# Exploring a nanobody interface with a bacterial GIY-YIG protein

The target is a bacterial GIY-YIG domain-containing protein.

Target sequence: MYYIYMLRCKDGSLYTGYTNDVAARLAKHQAGEAAKYTRAKLPVELVYQEEFESKSEAMKREAAIKKLSKREKEELVK

Starting nanobody, numbered sequentially along the chain: QVQLQESGGGLVQAGGSLRLSCAASGRTFNMLLMAWFRQTPGKEREFVAAILWSNNKTLYADSVKGRLTISRGNAKNTVSLQMNVLKPDDTAVYYCAAYYRSGRRVTSYWGQGTQVTVSS

The two are predicted to dock like this:
């Protein structure tokens, strides 16, 4: 299984990523070992995930979400 | 719904040990992970350790690697934090957190915290 996920950063911004293990990826973000963007804005909160059977579907969804406006992303996590 | 209770905090001399425990009650399904955070006054909560519910894999902040160990307890939805070779810099309120999946959302629940004080 593959997932897209969204993190609420300390400054209120949303980070989007994909992974095959959401819990492991969240823990890596919190430890400051995942992405420069989130490391600068710790702590982070996992607020959204969406499950896919294939990696390609998850990557496609991640790309689509990254094109959304901030308001549209906020609607997803409401 | 979900309630977390930390225990095991207290005053300890530098170089000493403590064992914290946390139990999550009220929900028995869809847990993703449990974690420990700590906070000193005037600073943001800082990650300490996590254990993944699916495979028991653990992750640690660099500042605590080799000294602190997170593990699942014998009771359902329980974790402990074995804290060895404690330093004054480890003084903080330690919070337990549990993360649950609810559909496409993730909800975190937090305990009230337990004080750990390490004297020099």
């Amino acid at each position: 299984m593959y997932y897209i996920y969204m993190l609420r950063c300390k400054d209120g911004s949303l980070y989007t990523g994909y992974t095959n293990d959401v819990a492991a990826r969240l823990a890596k973000h919190q430890a400051g070992e995942a992405a420069k963007y989130t490391r600068a804005k710790l702590p982070v909160e996992l607020v959204y995930q969406e499950e896919f059977e294939s990696k390609s579907e998850a990557m496609k969804r991640e790309a689509a979400i990254k094109k959304l406006s901030k308001r549209e992303k906020e609607e997803l996590v409401k | 719904q979900v309630q977390l209770q930390e225990s095991g905090g207290g005053l300890v001399q530098a170089g000493g040990s403590l064992r914290l425990s946390c139990a999550a009650s009220g929900r028995t399904f869809n847990m993703l992970l449990m974690a420990w955070f700590r906070q000193t006054p005037g600073k943001e909560r800082e990650f300490v350790a996590a254990i993944l519910w699916s495979n028991n894999k653990t992750l640690y902040a660099d500042s605590v690697k080799g000294r602190l160990t997170i593990s699942r307890g014998n009771a359902k939805n329980t974790v402990s934090l074995q804290m060895n070779v404690l330093k004054p810099d480890d003084t903080a309120v330690y919070y337990c957190a549990a993360y649950y999946r609810s559909g496409r959302r993730v909800t975190s629940y937090w305990g009230q915290g337990t004080q750990v004080t390490v004297s020099s």

All structures and binding effects here are model predictions, and experiments might show something different.

## CDR3 and CDR1 near the target's helix

What does Tyr99Lys do to the starting design, our first parent? The nanobody's Tyr99, in CDR3, rests against Leu26 in a target helix. The candidate is a poorer predicted binder and is not carried forward. It cannot be placed on the target with confidence, so any explanation is tentative, but a charged lysine is probably a weak stand-in for an aromatic ring beside a leucine.

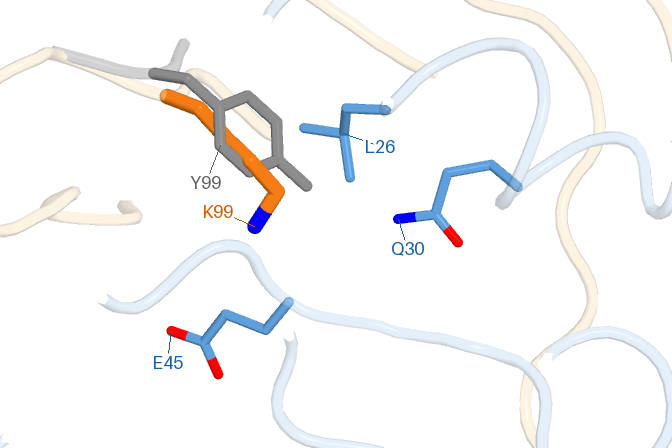
Tyr99Lys near target Leu26, Gln30 and Glu45, with the old side chain in gray, the new one in orange and target residues in blue. Dashes in these pictures mark polar contacts in a single prediction; the text follows the consensus of the predictions, so the two can differ.

How does CDR1 respond to Leu32Phe? Leu32 only grazes the target's Ala23, Leu46 and Gln49. Predicted affinity is about the same, so the parent stays. The ring settles against Leu46 and Gln49, while the binder's Phe47 reaches target Ala27 and its Arg105 hydrogen-bonds to the backbone of target Glu75. The binder's Leu52 loses touch with Ala23, however, and the gains and the loss may offset each other.

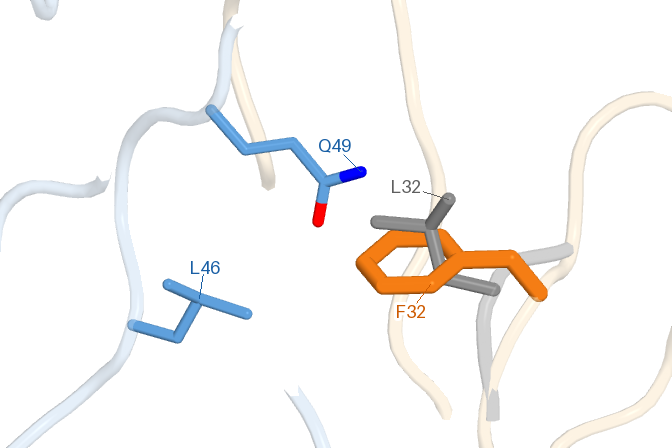
Leu32Phe beside target Leu46 and Gln49, with the old binder laid onto the new pose.

## CDR3 along the target's strand

What happens with Arg104Ser? This CDR3 arginine lies against the target's Tyr48 and Glu50, forms a salt bridge with Glu50 and shares a backbone hydrogen bond with Gln49. It also sits near the like-charged target Arg61. The candidate performs much like the parent in silico and is set aside. Serine keeps only the Tyr48 contact. Perhaps relief from the repulsion compensates for the lost bonds.

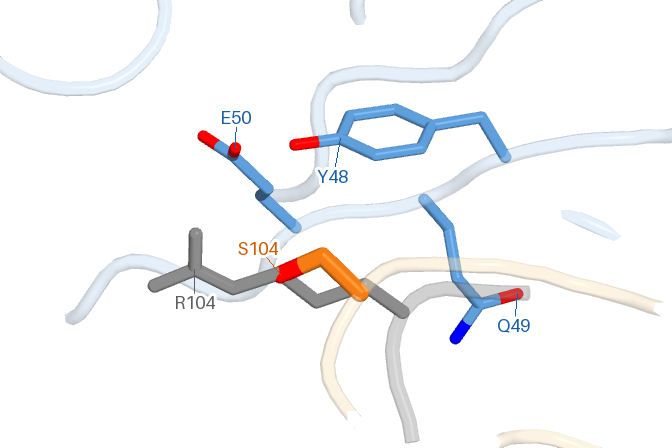
Arg104Ser with target Tyr48, Gln49 and Glu50.

Does Ser108Ala make a difference? Ser108, toward the end of CDR3, hydrogen-bonds to the target's Glu45. Predicted binding is essentially unchanged, and the parent is retained. Alanine has no hydroxyl and makes no lasting contact with the target, which suggests that the original bond contributes little.

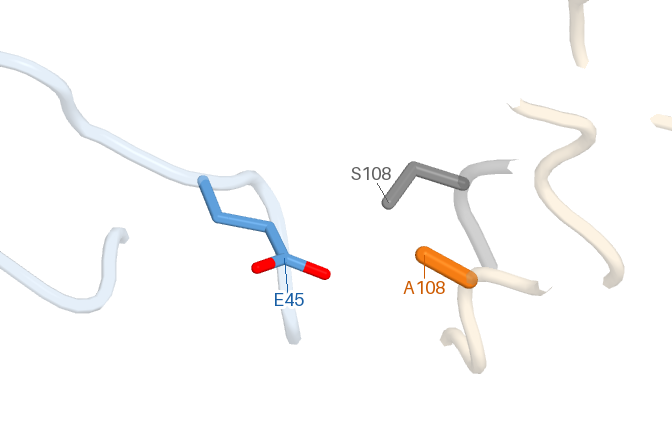
Ser108Ala next to target Glu45.

And what about Ser108Arg, which replaces that same partner of Glu45 with a long, positive side chain? This substitution is predicted to diminish binding and is dropped. No reliable binding arrangement emerges, so there is no evidence of a salt bridge to the glutamate. Since alanine is tolerated, the trouble is more likely arginine's bulk or charge than the missing hydroxyl.

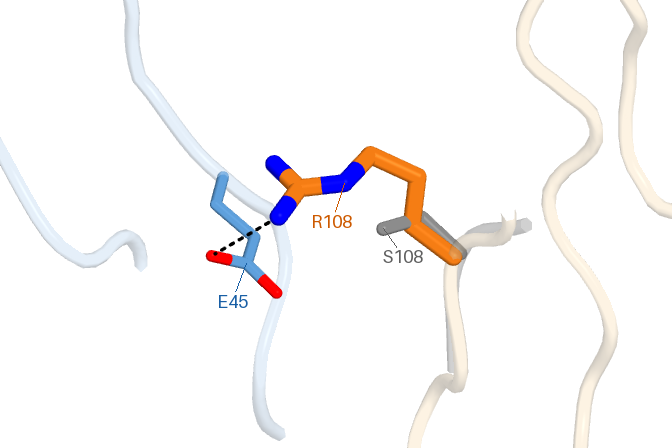
Ser108Arg next to target Glu45.

## The nonpolar surface around Ala23, Leu26 and Leu46

How does Leu52Met fare in CDR2? Leu52 covers Ala23 and Ala24 on the target's helix. Predicted affinity holds roughly steady, and leucine stays. Methionine covers the same alanines, so this spot seems to accept either nonpolar side chain of about this size.

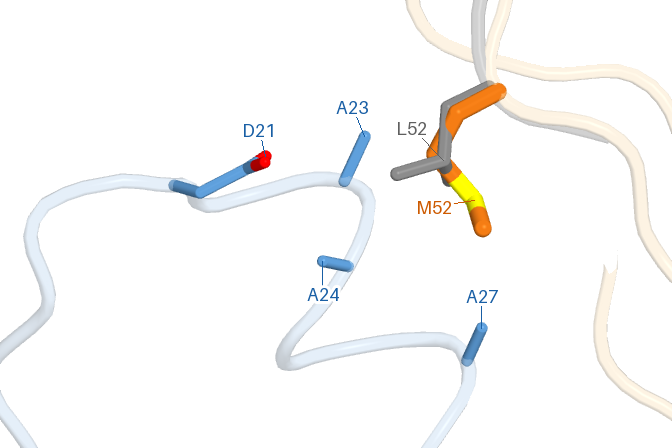
Leu52Met with target Asp21, Ala23, Ala24 and Ala27.

What comes of Val106Trp? Val106, in CDR3, sits against Leu46 on the target's strand. The candidate is predicted to bind about as well as the parent and does not replace it. Tryptophan spreads across target Val22, Ala23, Leu26, Leu46 and Gln49, and hydrogen-bonds to Gln49. Meanwhile, the binder's Arg105 no longer leans on Val77, and its Ser108 loses the bond to Glu45. The ring may gain its surface at the expense of the surrounding loop.

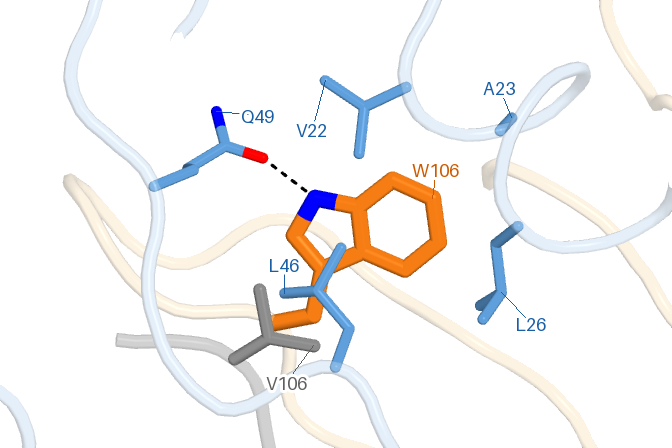
Val106Trp among target Val22, Ala23, Leu26, Leu46 and Gln49.

What is the effect of Leu33Arg in CDR1? Leu33 nestles against the target's Ala23 and Leu26. The candidate underperforms in silico and is discarded. Its position on the target is uncertain, but a longer, charged side chain is plausibly hard to accommodate on this nonpolar patch.

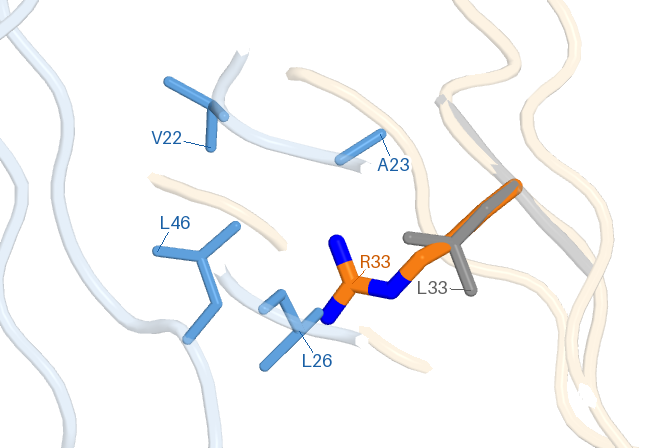
Leu33Arg laid onto the earlier design's pose, with target Val22, Ala23, Leu26 and Leu46.

Where does Val106Pro lead? The parent still has valine here, touching target Leu46. Predicted affinity is far higher, and this candidate becomes the new parent. Proline contacts Leu46, Tyr48 and Gln49, and the nearby binder residue Arg104 gains a hydrogen bond to Tyr48. Because proline restricts the backbone, it may hold this version of CDR3 in a shape that suits the target's strand.

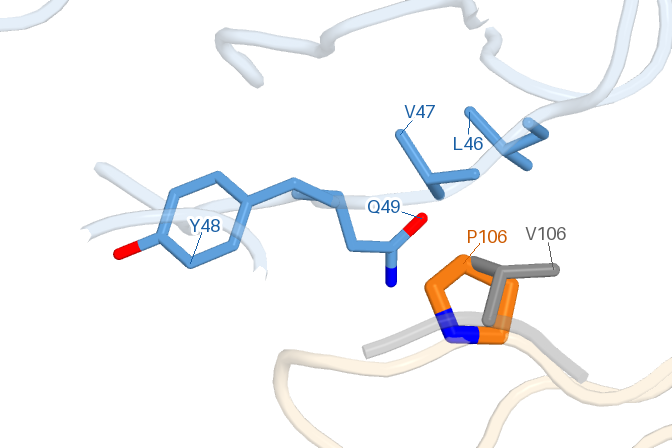
Val106Pro beside target Leu46, Val47, Tyr48 and Gln49.

How does the proline-bearing parent take Leu33Phe? In this design, Leu33 rests on target Ala23. The candidate is a much poorer predicted binder, so leucine remains. Phenylalanine touches both Ala23 and Leu26, and the binder's Arg101 gains a salt bridge with target Glu51. Those added contacts do not explain the decline. Together with the arginine result, it hints that position 33 has little room for anything larger than leucine.

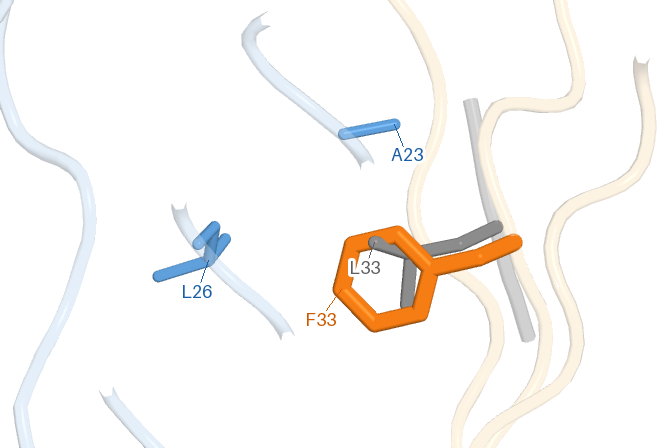
Leu33Phe with target Ala23 and Leu26.

## CDR2 facing the helix

Does Lys57Arg change anything? Lys57, in CDR2, has no persistent contact with the target. The two designs are about level in predicted affinity, and the parent stands. Arginine just brushes target Ala24, while the binder's Arg104 loses its hydrogen bond to Tyr48. Position 57 appears too peripheral for an exchange of positive residues to matter much.

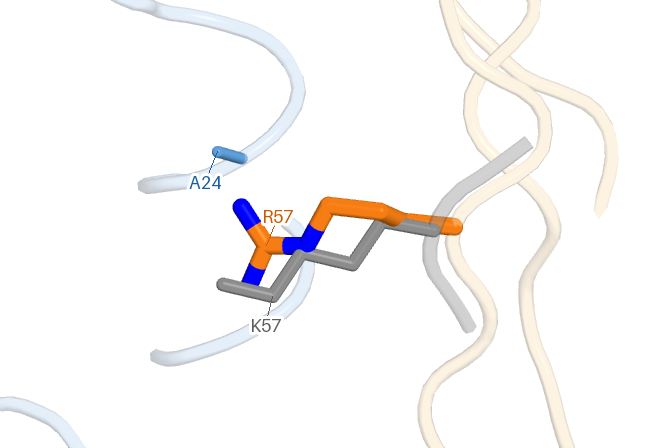
Lys57Arg near target Ala24.

What follows from Ala50Arg? The binder's Ala50, at the start of CDR2, makes only light contact with target Ala27. The candidate is predicted to bind far worse and is abandoned. No trustworthy placement is found for it. A light contact need not mean spare room, and a large, charged residue here could keep the helix from seating against the nanobody.

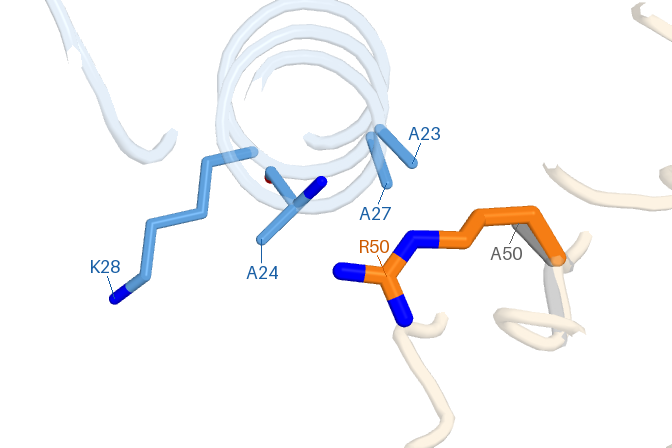
Ala50Arg laid onto the earlier design's pose, with target Ala23, Ala24, Ala27 and Lys28.

## The rim of the interface, in CDR3 and CDR2

What does reversing a charge with Arg101Asp do? In the parent, this CDR3 arginine only skims the target's Tyr3 and Gln49. The substitution is predicted to boost binding, giving a new parent with both Asp101 and Pro106. Aspartate hydrogen-bonds to Gln49. Its short side chain seems well placed to meet the glutamine's amide, where the long arginine made only a loose contact.

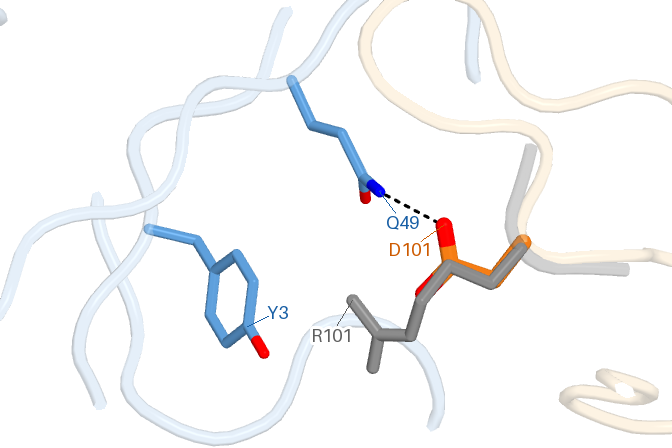
Arg101Asp with target Tyr3 and Gln49.

How does Lys57Arg behave with Asp101 in place? Lys57 still makes no stable contact with the target. Predicted binding again stays about where it was, and lysine is kept. As before, arginine only grazes target Ala24, consistent with a position at the fringe of the interface.

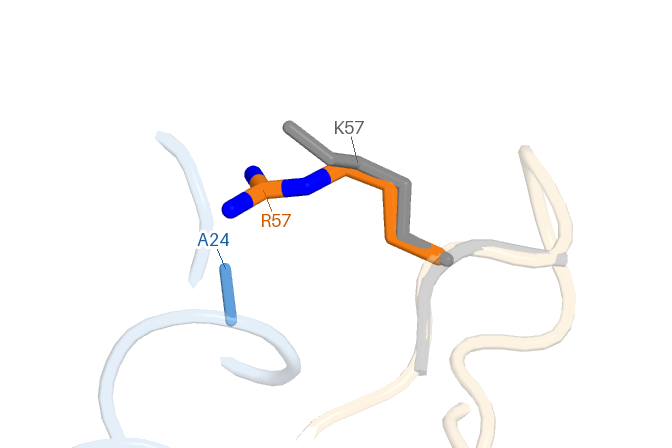
Lys57Arg near target Ala24 in the Asp101 design.

## CDR3 against Leu46, Tyr48 and Gln49

What if Pro106Val restores the original residue? Pro106 currently lies against target Leu46, Tyr48 and Gln49. The candidate outperforms the parent in silico and takes its place, carrying Asp101 forward without the proline.

Valine touches Leu46 and forms a backbone-to-backbone hydrogen bond with it, something proline has no amide hydrogen to donate. Elsewhere, the binder's Leu32 meets Ala23, its Glu44 forms a salt bridge with Lys10, and its Tyr99 hydrogen-bonds to Gln30. In exchange, Glu44 leaves target Pro43, and Arg104 gives up its contact and salt bridge with target Glu50. The preference at 106 thus depends on context: proline is favored alongside Arg101, and valine alongside Asp101. Aspartate may set the loop so that backbone pairing is worth more than rigidity.

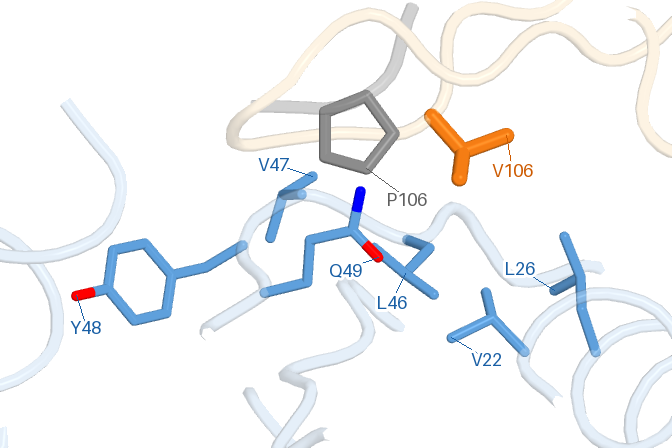
Pro106Val with target Val22, Leu26, Leu46, Val47, Tyr48 and Gln49.

How much does the extra methylene of Asp101Glu matter? Asp101 hydrogen-bonds to the target's Gln49. Predicted affinity is much lower, so aspartate stays. Glutamate still bonds to Gln49, the binder's Arg104 regains its contact and salt bridge with Glu50, and its Arg105 meets Tyr48. However, the links from binder Leu32 to Ala23, Glu44 to Lys10 and Tyr99 to Gln30 all disappear. The longer side chain may keep its bond only by shifting the nanobody, so negative charge alone seems insufficient.

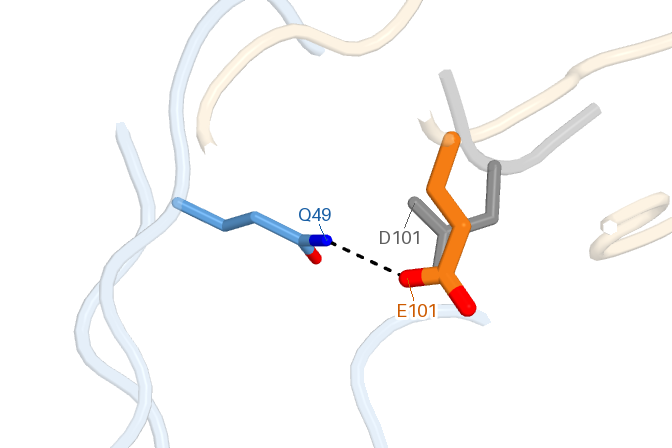
Asp101Glu with target Gln49.

What does Val106Trp do in the Asp101 parent? Here Val106 both touches target Leu46 and pairs with its backbone. The candidate underperforms by a wide margin in silico and is not adopted. Tryptophan reaches Val22, Ala23, Leu26 and Leu46 and hydrogen-bonds to Gln49, but the backbone pairing is gone, as is the binder's Leu32 contact with Ala23. The starting design lacked that pairing, which may be why the same substitution was neutral there.

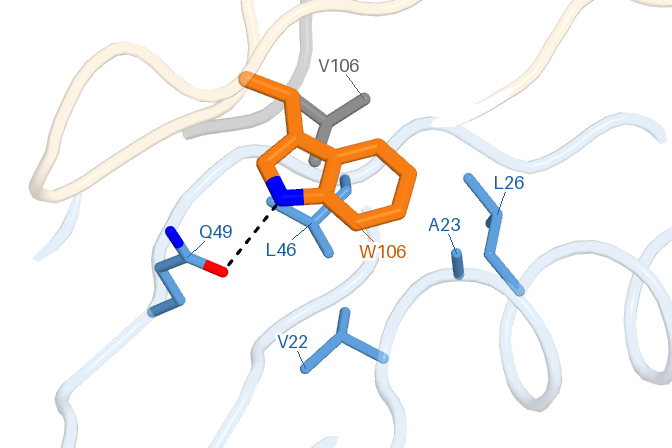
Val106Trp among target Val22, Ala23, Leu26, Leu46 and Gln49 in the Asp101 design.

How does an aromatic ring fare in Arg104Phe? Arg104 lies along target Tyr48, hydrogen-bonds to it and pairs with the backbone of Gln49. The candidate is predicted to bind worse, and the parent is kept. Phenylalanine preserves only the backbone bond, and the binder's Glu44 and Tyr99 lose their polar links to Lys10 and Gln30. Serine, tolerated in the starting design, stayed in touch with Tyr48, so that contact may matter more than positive charge.

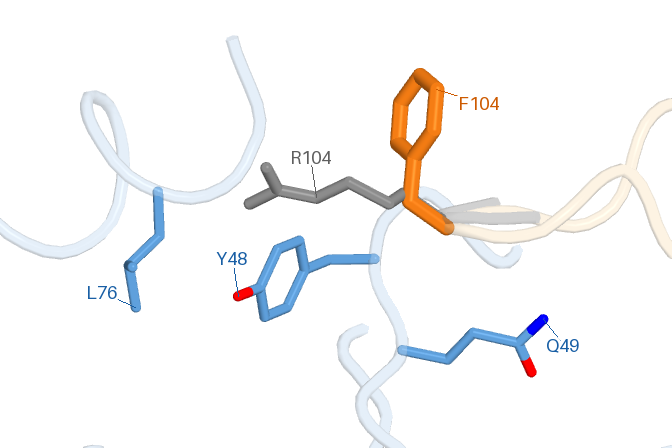
Arg104Phe with target Tyr48, Gln49 and Leu76.

## The whole interface and what the target wants

The best design overall is the parent produced by Pro106Val. It differs from the start only by Arg101Asp, yet it is a far better predicted binder, with a confidently modelled interface.

Final sequence: QVQLQESGGGLVQAGGSLRLSCAASGRTFNMLLMAWFRQTPGKEREFVAAILWSNNKTLYADSVKGRLTISRGNAKNTVSLQMNVLKPDDTAVYYCAAYYDSGRRVTSYWGQGTQVTVSS

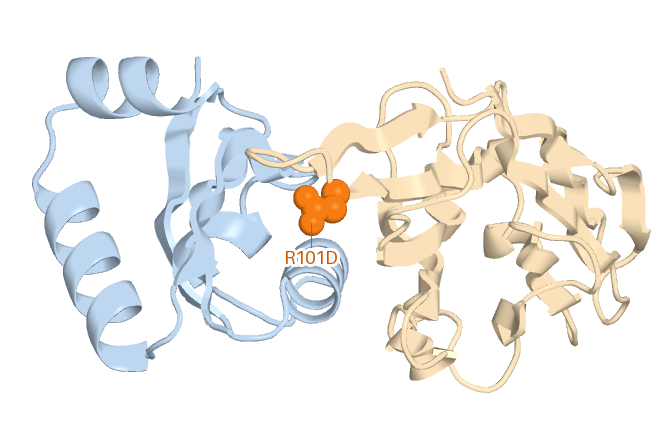
The final complex, with the target in pale blue, the binder in pale orange and the side chain that differs from the start as orange spheres.

Along the target's strand, the predictions favor a CDR3 that combines backbone pairing with a few well-placed side chains. Position 101 does best with a short aspartate bonding to Gln49, which the backbones of binder Gly103 and Arg104 also engage. Arg104 holds target Tyr48, and Arg105 lies on Val47 while bonding to the backbone of Val77. With Asp101 present, position 106 favors a compact valine that pairs with Leu46.

On the target's helix, the predictions favor moderately sized nonpolar residues: Leu32 and Leu33 against Ala23, leucine or methionine at 52 over Ala23 and Ala24, and a small alanine at 50. The binder's Tyr99 supplies a ring for Leu26 and a hydrogen bond for Gln30. Framework residues that were never varied complete the surface, with Phe37 and Phe47 at Gln30, Leu59 at Ala27 and Lys28, and Glu44 at Lys10.

The predictions disfavor arginine at binder positions 33, 50 and 108, lysine at 99, phenylalanine at 33 or 104, glutamate at 101, and tryptophan at 106 once Asp101 is present. Across these candidates, a side chain that fits without disturbing its neighbors tends to do better in silico than one that simply touches more of the target.